Side-chain changes in a minibinder against a Pseudomonadota acyl-CoA hydrolase

An arginine in the target's C-terminal tail stands out at this site, offering a positive charge, hydrogen-bond donors and a long side chain to rest against. The target is an acyl-CoA hydrolase from Pseudomonadota, and the binder is a 79-residue miniprotein. All structures and binding effects described here are computed, and none is measured.

Target sequence: MNLPSHQLTMTVLMTPDKTNFFGNVHGGDVLKLLDQVAYACASRYAGRHVVTLSVDQVTFKQPIHVGELLTFLASVNHTGTSSIEVGIKVIAENILTKVVRHVNSCFLTMVAMDENRKPIAVPKFIPTTPDEIRRNKSAILRKEMRKELEEKFNAIRVSPN

Starting binder: EEKKYELEAYQENLKDGRTRVTIFVYDLNNGGSLVYLKQKFFPSYLSFEDVKNYVKEIIKYLLKEGIIEKGKIKIIYYV

Predicted structure:
């Protein structure tokens, strides 16, 4: 496989076991697929076991249906010291009509861990193409927004951190 | 009163001392289609009140973005 070290692609057929009675996908199954893709992308990039820290909010303007072919296009967008933001573009294809649509873009924050379950440094991601630069800038903004939201939540929580 | 959306909030206390909170929102008038998801790992165990406050912030976002309508959301907590 000749994929760049910061990219990964996964394609999955949406079978009935992943949907409710009406053919609408279960959130838990979508989350499982996102986590699997993000883990593979980030762990391959870092050369280390990674754990999920968060899945940024994801909206679905159009439902995902049984029988659709989903492609997950994952890329490392940004690295902190031990953190990796993986961006995932989700594309759905209706196999019968061949119509392809962009379902959403999802962002997961992963943290690389050593054998003692402590965060460990990752290789610094340096964007080079215009798309990589744009995604990196957006990831920096998302990181700042996540930090602000965390500070707001900690200011109002009733239990110790 | 008729509810158009269902928010499910899962609180899971993990073996390593963290809390995983997972949020799904479904459109009840469209066969329960998934319209929103989010997940966050907190570094310590959360109280039920903490989870309710977190959900309140998510609902504010959903209302602001027009994803749900005020008074039209049913909330279910799994703790």
């Amino acid at each position: 496989m000749n994929l760049p070290s910061h990219q990964l692609t996964m394609t999955v057929l949406m079978t009935p076991d992943k949907t409710n009675f009406f053919g609408n996908v279960h959130g838990g199954d979508v989350l499982k697929l996102l986590d699997q893709v993000a883990y593979a992308c980030a762990s391959r990039y870092a050369g280390r076991h990674v754990v999920t820290l968060s899945v940024d909010q994801v909206t679905f303007k159009q439902p995902i249906h049984v029988g659709e072919l989903l492609t997950f296009l994952a890329s490392v967008n940004h690295t902190g010291t031990s953190s990796i933001e993986v961006g995932i573009k989700v594309i759905a294809e209706n196999i019968l009509t061949k119509v392809v649509r962009h379902v959403n873009s999802c962002f997961l924050t992963m943290v690389a861990m050593d054998e003692n379950r402590k965060p460990i440094a990752v290789p610094k991601f340096i964007p080079t193409t215009p798309d990589e630069i744009r995604r990196n800038k957006s990831a920096i903004l998302r990181k700042e927004m996540r930090k602000e939201l965390e500070e707001k939540f900690n200011a109002i929580r009733v239990s110790p951190n | 009163e008729e509810k158009k959306y269902e928010l499910e909030a899962y609180q899971e206390n993990l073996k390593d001392g963290r809390t995983r909170v997972t949020i799904f929102v479904y459109d009840l008038n469209n066969g329960g289609s998934l319209v929103y998801l989010k997940q966050k790992f907190f570094p310590s165990y959360l109280s039920f009140e903490d989870v309710k406050n977190y959900v309140k912030e998510i609902i504010k976002y959903l209302l602001k973005e027009g994803i749900i309508e005020k008074g039209k959301i049913k909330i279910i907590y799994y703790v």

The binder's third strand runs along the target segment from Leu53 to Phe60, joined to it by backbone hydrogen bonds. Binder Phe24 and Tyr26 face the target helix bearing Gly27, while binder Asp50 forms a salt bridge with the tail arginine, Arg157. Each round mutates the current lead, the best design up to that point, and is judged against it.

Round 1. F41Y and E49F together have a negative predicted effect. Tyr41, on the third strand, keeps the phenylalanine's contacts with target Thr52 and Leu53, so its hydroxyl brings no evident gain. In the first helix, Glu49 grazes target Val158, whereas Phe49 finds no lasting partner. Binder Asp50 also loses its hydrogen bond to the Val158 backbone. This round cannot separate the two mutations.

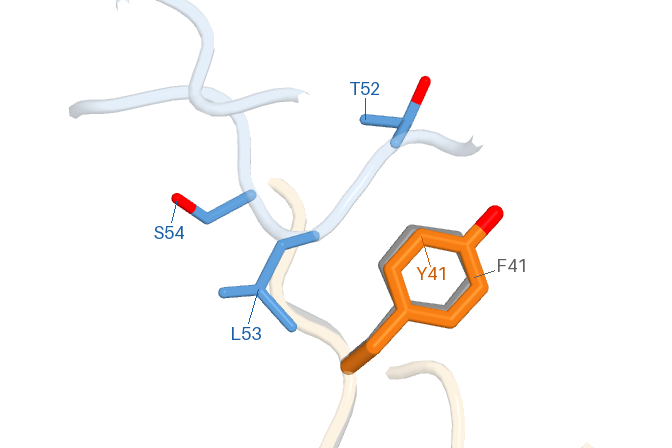
F41Y beside target Thr52, Leu53 and Ser54, with the old side chain gray, the new one orange and target residues blue. In every panel, a dashed line is a polar contact in that particular model; a bond that most other predictions lack is treated as absent in the text.

Round 2. For Q39T with F41H, the predicted effect is strongly negative. The original residues cover target Leu31, Val55, Thr52 and Leu53 and pair with the target backbone. The mutant cannot be placed reliably on the target. A shorter threonine and a more polar histidine may cover this surface poorly, although either could be responsible.

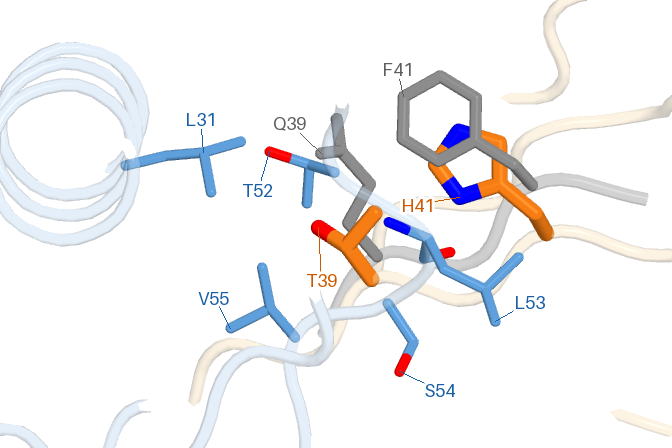
Q39T and F41H with target Leu31, Thr52, Leu53, Ser54 and Val55.

Round 3. K40R gives a negative predicted effect. Lys40, on the third strand, only brushes target Leu53 and Ser54, while the arginine lies against target Glu150. Opposite charges might seem well matched, but no salt bridge appears, and the contacts leave the decline unexplained.

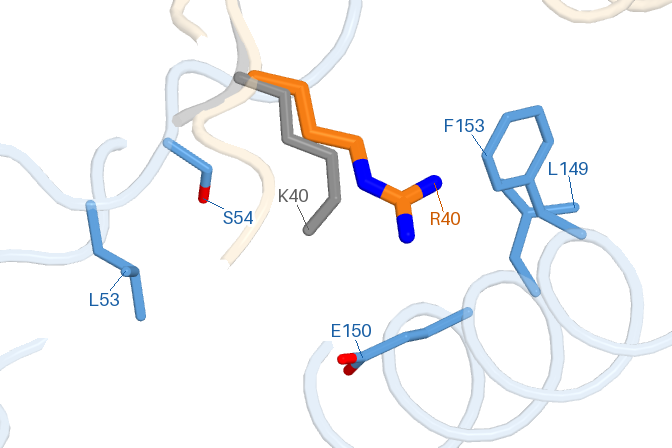
K40R with target Leu53, Ser54, Leu149, Glu150 and Phe153.

Round 4. The predicted effect of L34M is large and negative. Leu34, early in the third strand, nestles against target Gly27, Val30 and Phe60; with methionine, no dependable model of the complex emerges. Both side chains are hydrophobic, so this spot probably depends on leucine's compact, branched shape.

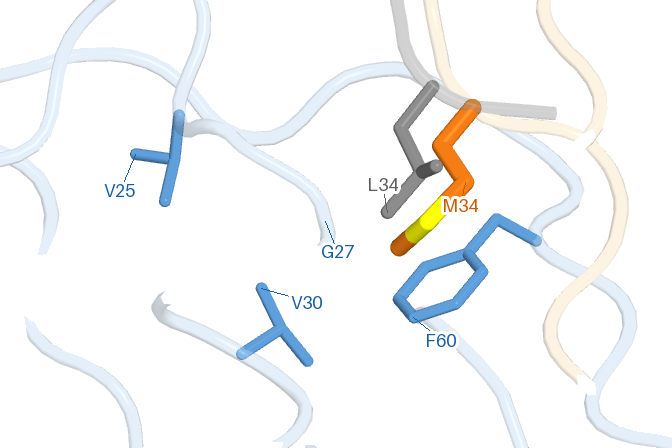
L34M with target Val25, Gly27, Val30 and Phe60.

Round 5. K38H has a positive predicted effect and enters the current lead. Lys38 rests against target Gln57. Histidine preserves that contact and adds a hydrogen bond to the backbone of target Val55. Its short, fairly rigid side chain plausibly holds a polar group where it can reinforce the strand pairing.

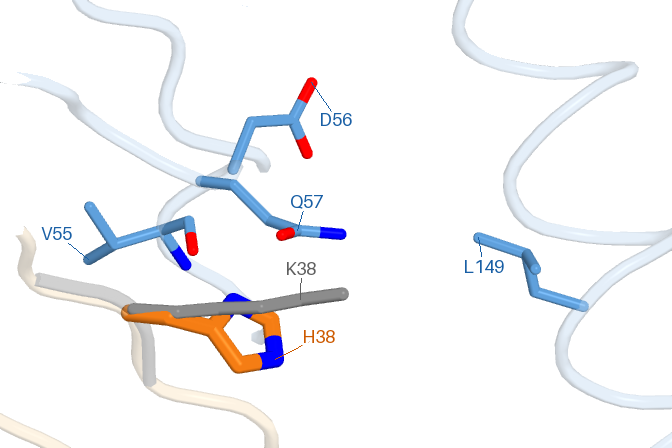
K38H with target Val55, Asp56, Gln57 and Leu149.

Round 6. With Y36F the predicted effect is positive, and the mutation is carried forward alongside His38. Tyr36, on the third strand, both touches and hydrogen-bonds to target Gln57. Phenylalanine keeps only the ring contact. The hydrogen bond is evidently dispensable, perhaps because it does not repay the cost of stripping water from the hydroxyl.

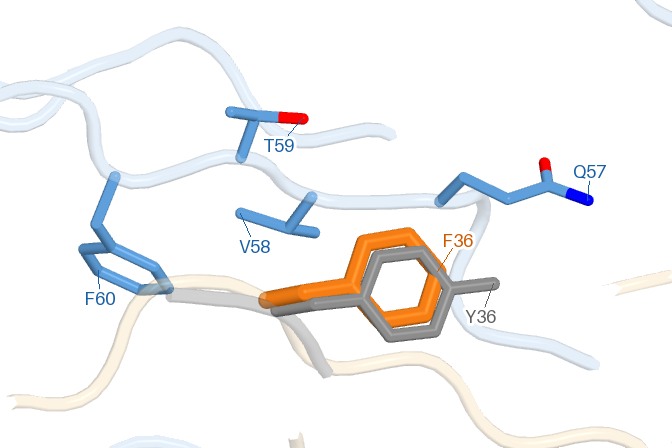
Y36F with target Gln57, Val58, Thr59 and Phe60.

Round 7. F36W produces a strongly negative predicted effect. Tryptophan reaches target Val58 as well as Gln57, and contacts appear elsewhere with target Val55 and Leu149. However, binder Ser33, His38 and Ile67 lose their contacts with target Asn24, Gln57 and Thr59, respectively. The larger ring seems to shift the surrounding interface out of its earlier fit.

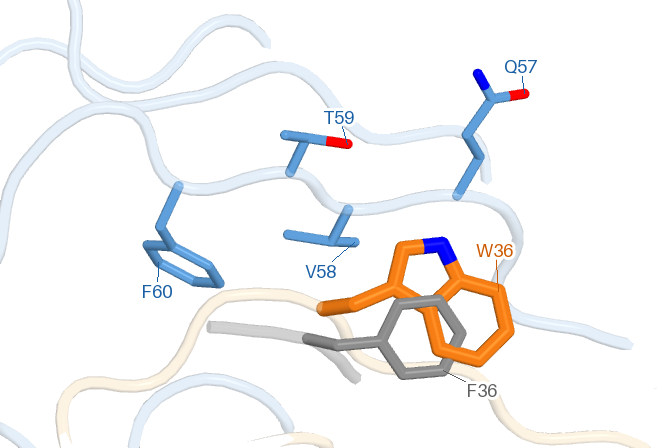
F36W with target Gln57, Val58, Thr59 and Phe60.

Round 8. Combining S33G and D50P has a large negative predicted effect. Glycine at the start of the third strand retains little of serine's contact with target Asn24 and Pro63. Pro50 touches target Phe153 and Arg157 but lacks the aspartate's hydrogen bonds to Val158 and Ser159, and the binder's Tyr45 backbone releases Arg157. Proline has no polar side chain to hold the tail, though the glycine may share the blame.

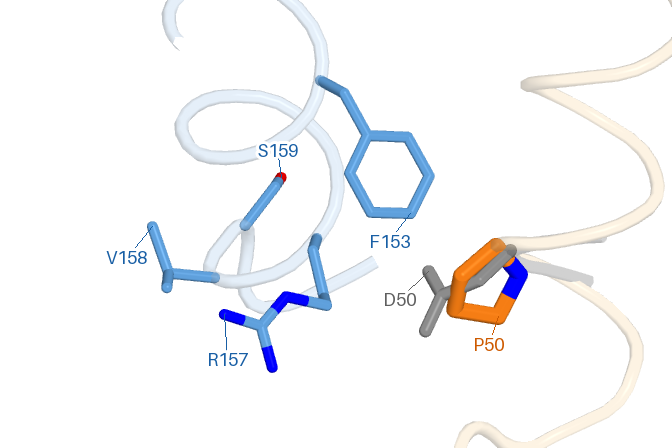
D50P with target Phe153, Arg157, Val158 and Ser159.

Round 9. K40R, now in the lead containing Phe36 and His38, again has a negative predicted effect. Arginine settles against target Glu150, which lysine only skims. Binder Glu57 gains contact with target Ile156, while binder Leu46 loses target Phe153. The bulkier side chain may disturb the fit against this target helix.

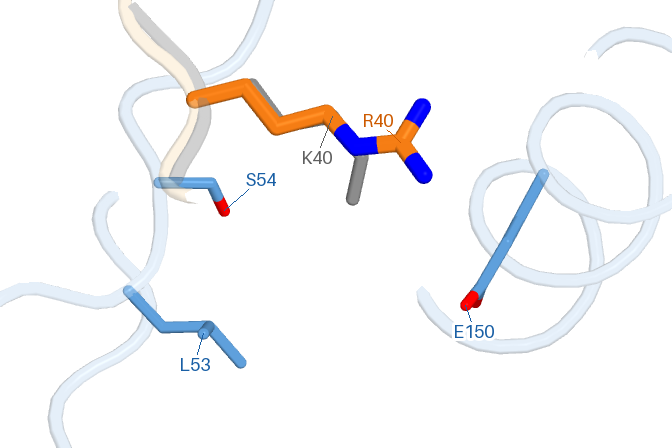
K40R with target Leu53, Ser54 and Glu150.

Round 10. For F36R, the predicted effect is sharply negative. Phe36 lies against target Gln57, whereas the arginine variant yields no trustworthy binding arrangement. Taken with the tyrosine and tryptophan results, this suggests that the position suits an uncharged ring of moderate size.

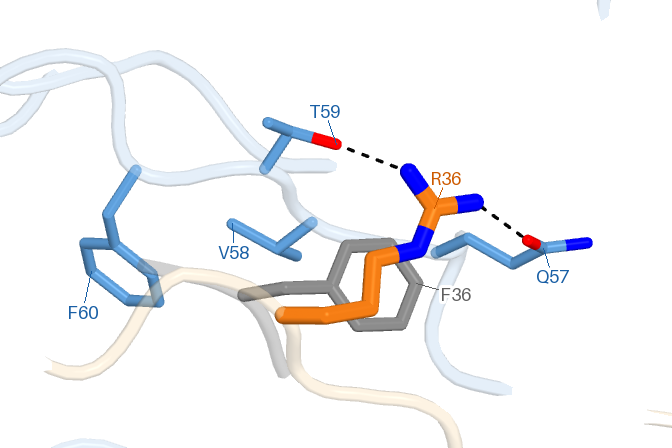
F36R with target Gln57, Val58, Thr59 and Phe60.

Round 11. E49F alone has a neutral predicted effect and is not retained. The glutamate's contact with target Val158 disappears, and phenylalanine makes no persistent replacement, so that contact appears to matter little. This points toward F41Y as the problem in round 1, although the lead has since changed.

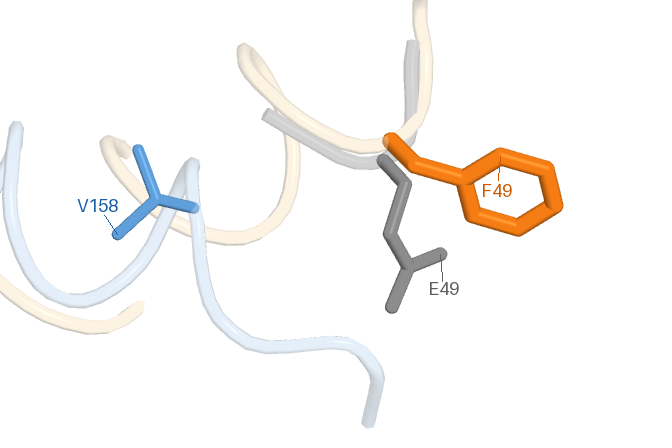
E49F with target Val158.

Round 12. Y54S has a strongly negative predicted effect. Tyr54 projects from the first helix onto target Phe153, which serine can scarcely reach. Binder Glu57 picks up contact with Phe153, but binder Phe42 loses it, and binder Ser44 and Tyr45 lose their hydrogen bonds to target Arg157. The aromatic ring probably helps position both the target helix and the tail that follows it.

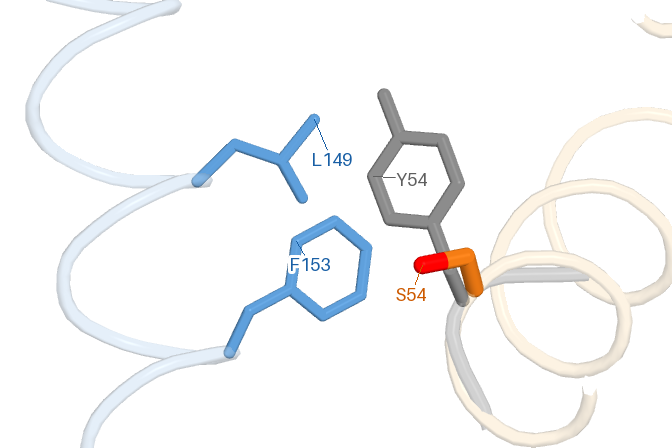
Y54S with target Leu149 and Phe153.

Round 13. The predicted effect of Y26S plus F42E is heavily negative. Tyr26, on the second strand, hydrogen-bonds to the backbone of target Gly27, and Phe42, on the third, meets target Phe153. The double mutant has no reliably modelled position. Serine is probably too short to make the bond, and glutamate puts charge against a nonpolar ring, but neither change is tested alone.

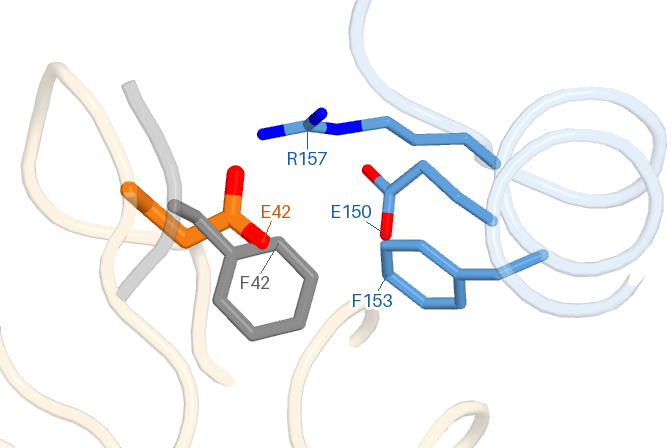
F42E with target Glu150, Phe153 and Arg157.

Round 14. F24A brings a large negative predicted effect. Phe24 extends from the second strand over target Gly27, Gly28 and Leu31; alanine maintains none of these contacts. Binder Leu37 gains Gly27 and Leu31 but loses target Leu34, and binder Asn30 and Ser33 disengage from target Asn24. Glycines leave a helix surface open, and a broad ring seems needed to cover it.

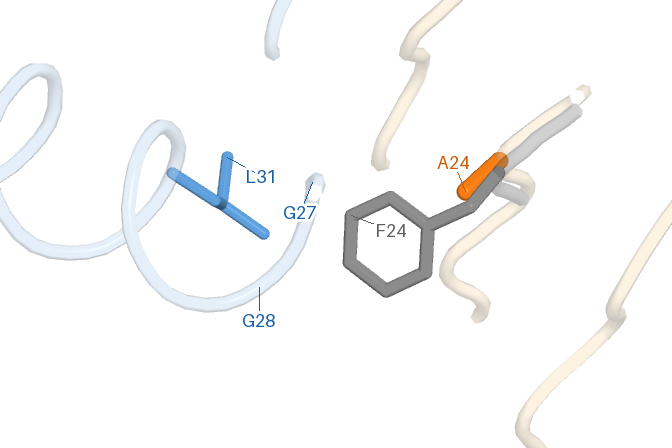
F24A with target Gly27, Gly28 and Leu31.

Round 15. Q39M with Y61K has a positive predicted effect, and both join the current lead. Met39 keeps the glutamine's contacts with target Leu31 and Val55, including the backbone bond, and adds Thr52 and Ser54. In the first helix, Lys61 largely gives up the tyrosine's contact with target Gln57. Binder Leu37 trades target Phe60 for Leu31 and Val55, and binder Lys40 rests against Ser54. Methionine's flexible, nonpolar chain plausibly suits this largely hydrophobic patch, but the gain belongs to the pair.

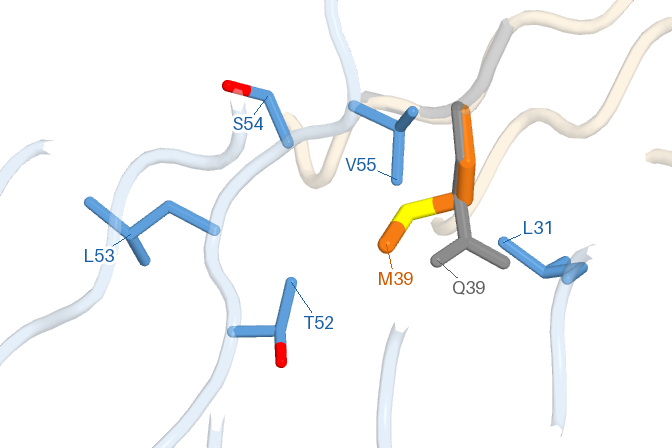
Q39M with target Leu31, Thr52, Leu53, Ser54 and Val55.

Round 16. With V35Y, the predicted effect is negative. Tyrosine preserves this strand position's backbone bond to target Phe60 and adds contact with Thr59. Nearby, however, binder Asn30 and Ser33 lose their hold on target Asn24, and binder Gly31 loses its hydrogen bond to target Asn20. Accommodating the ring may displace the adjoining binder loop.

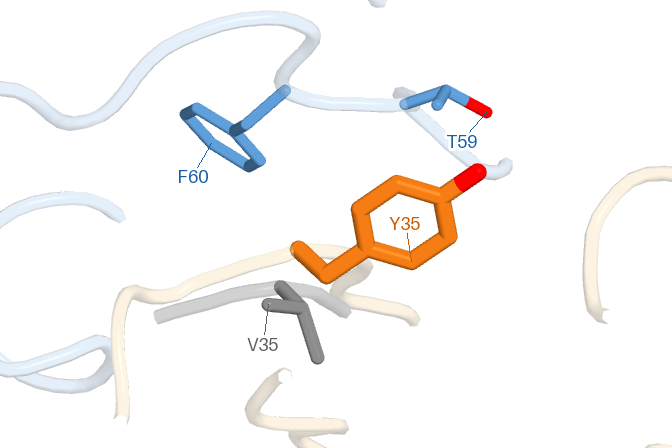
V35Y with target Thr59 and Phe60.

Round 17. I58T leaves predicted binding essentially unchanged, so the lead keeps isoleucine. Ile58, in the first helix, is only marginally in touch with target Gln57, and threonine makes no consistent contact. Binder Lys61 gains Gln57, while binder Asp50 loses target Phe153. The position appears peripheral to the interface.

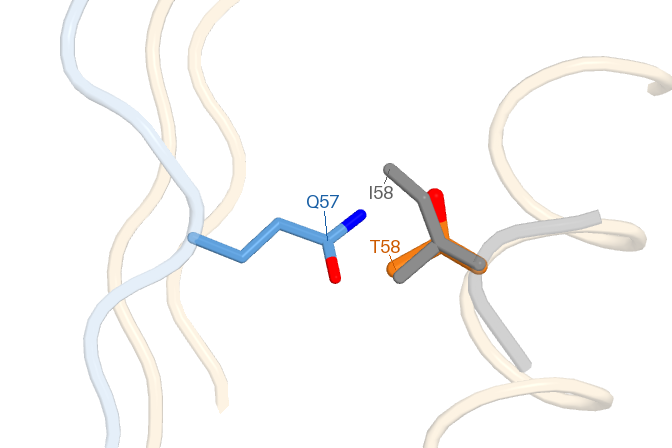
I58T with target Gln57.

Round 18. The predicted effect of Y54W is neutral, and tyrosine stays. Tryptophan maintains the contact with target Phe153 and extends to Leu149. Considering the serine result, a large aromatic side chain seems important here, but further surface brings no clear benefit.

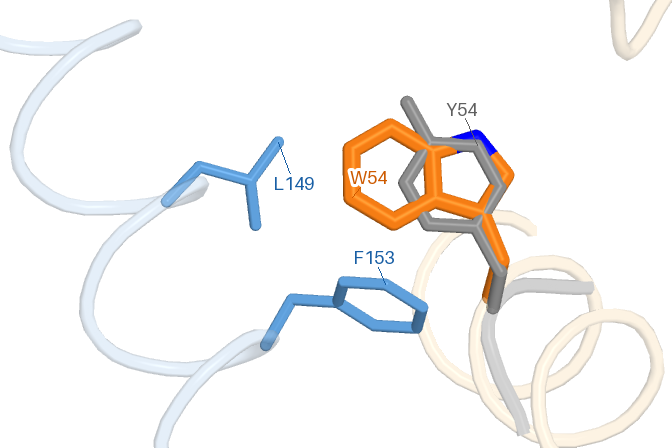
Y54W with target Leu149 and Phe153.

Round 19. M39H together with D50N has a strongly negative predicted effect. His39 keeps target Leu31 and Val55 but loses Thr52 and Ser54. Asn50 still touches target Arg157 but gives up Phe153 and the hydrogen bonds to Val158 and Ser159. Binder Tyr45 also loses its backbone bonds to the tail, and a new contact between binder Phe36 and target Thr59 does not compensate. Both reduced strand coverage and the missing negative charge could contribute.

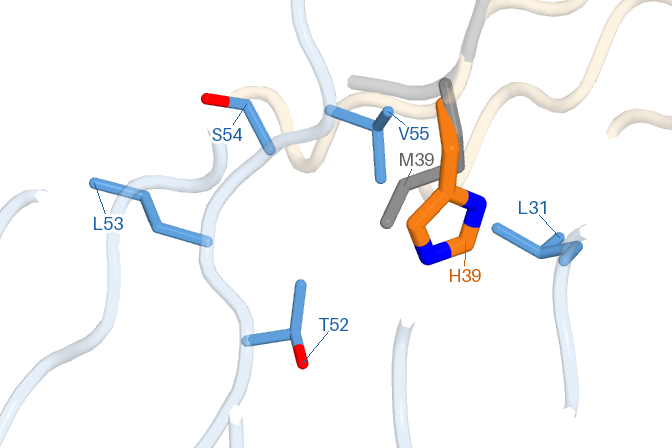
M39H with target Leu31, Thr52, Leu53, Ser54 and Val55.

The best design overall is the lead from round 15, carrying Y36F, K38H, Q39M and Y61K. Its predicted binding is far better than that of the starting design, and its interface is modelled with confidence.

Final binder: EEKKYELEAYQENLKDGRTRVTIFVYDLNNGGSLVFLHMKFFPSYLSFEDVKNYVKEIIKKLLKEGIIEKGKIKIIYYV

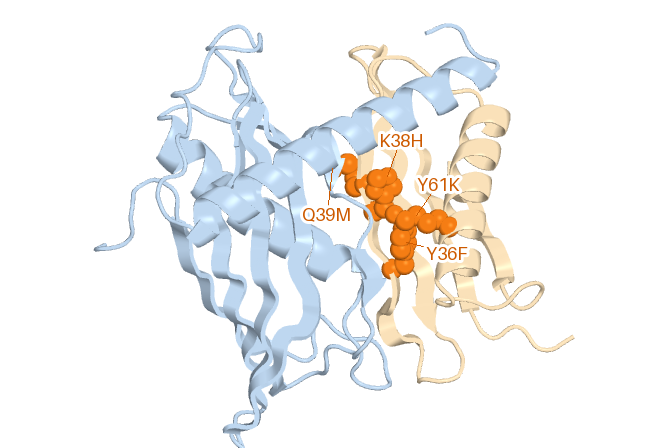
The whole final complex, with the target pale blue, the binder pale orange and side chains that differ from the start shown as orange spheres.

The predictions favor a binder whose strand pairs, through residues 35, 37, 39 and 41, with target Phe60, Val58, Val55 and Leu53. Along that strand they favor branched leucine at 34, phenylalanine at 36 against target Gln57, and histidine at 38 to bond with the target Val55 backbone. Methionine at 39 is favored in combination with lysine at 61.

On either side of the strand, the models call for aromatic cover: binder Phe24 over target Gly27 and Gly28, and tyrosine or tryptophan at binder position 54 against target Phe153. They also support keeping binder Tyr26, Phe41, Phe42 and the tail-binding Asp50, although these are changed only in paired mutations. Binder positions 49 and 58 tolerate the substitutions tried.

The predictions disfavor small residues at binder positions 24 and 54, methionine at 34, tyrosine at 35, tryptophan or arginine at 36, and arginine at 40. Across this site, they favor side chains that fit while preserving neighboring interactions over larger ones that merely add contact.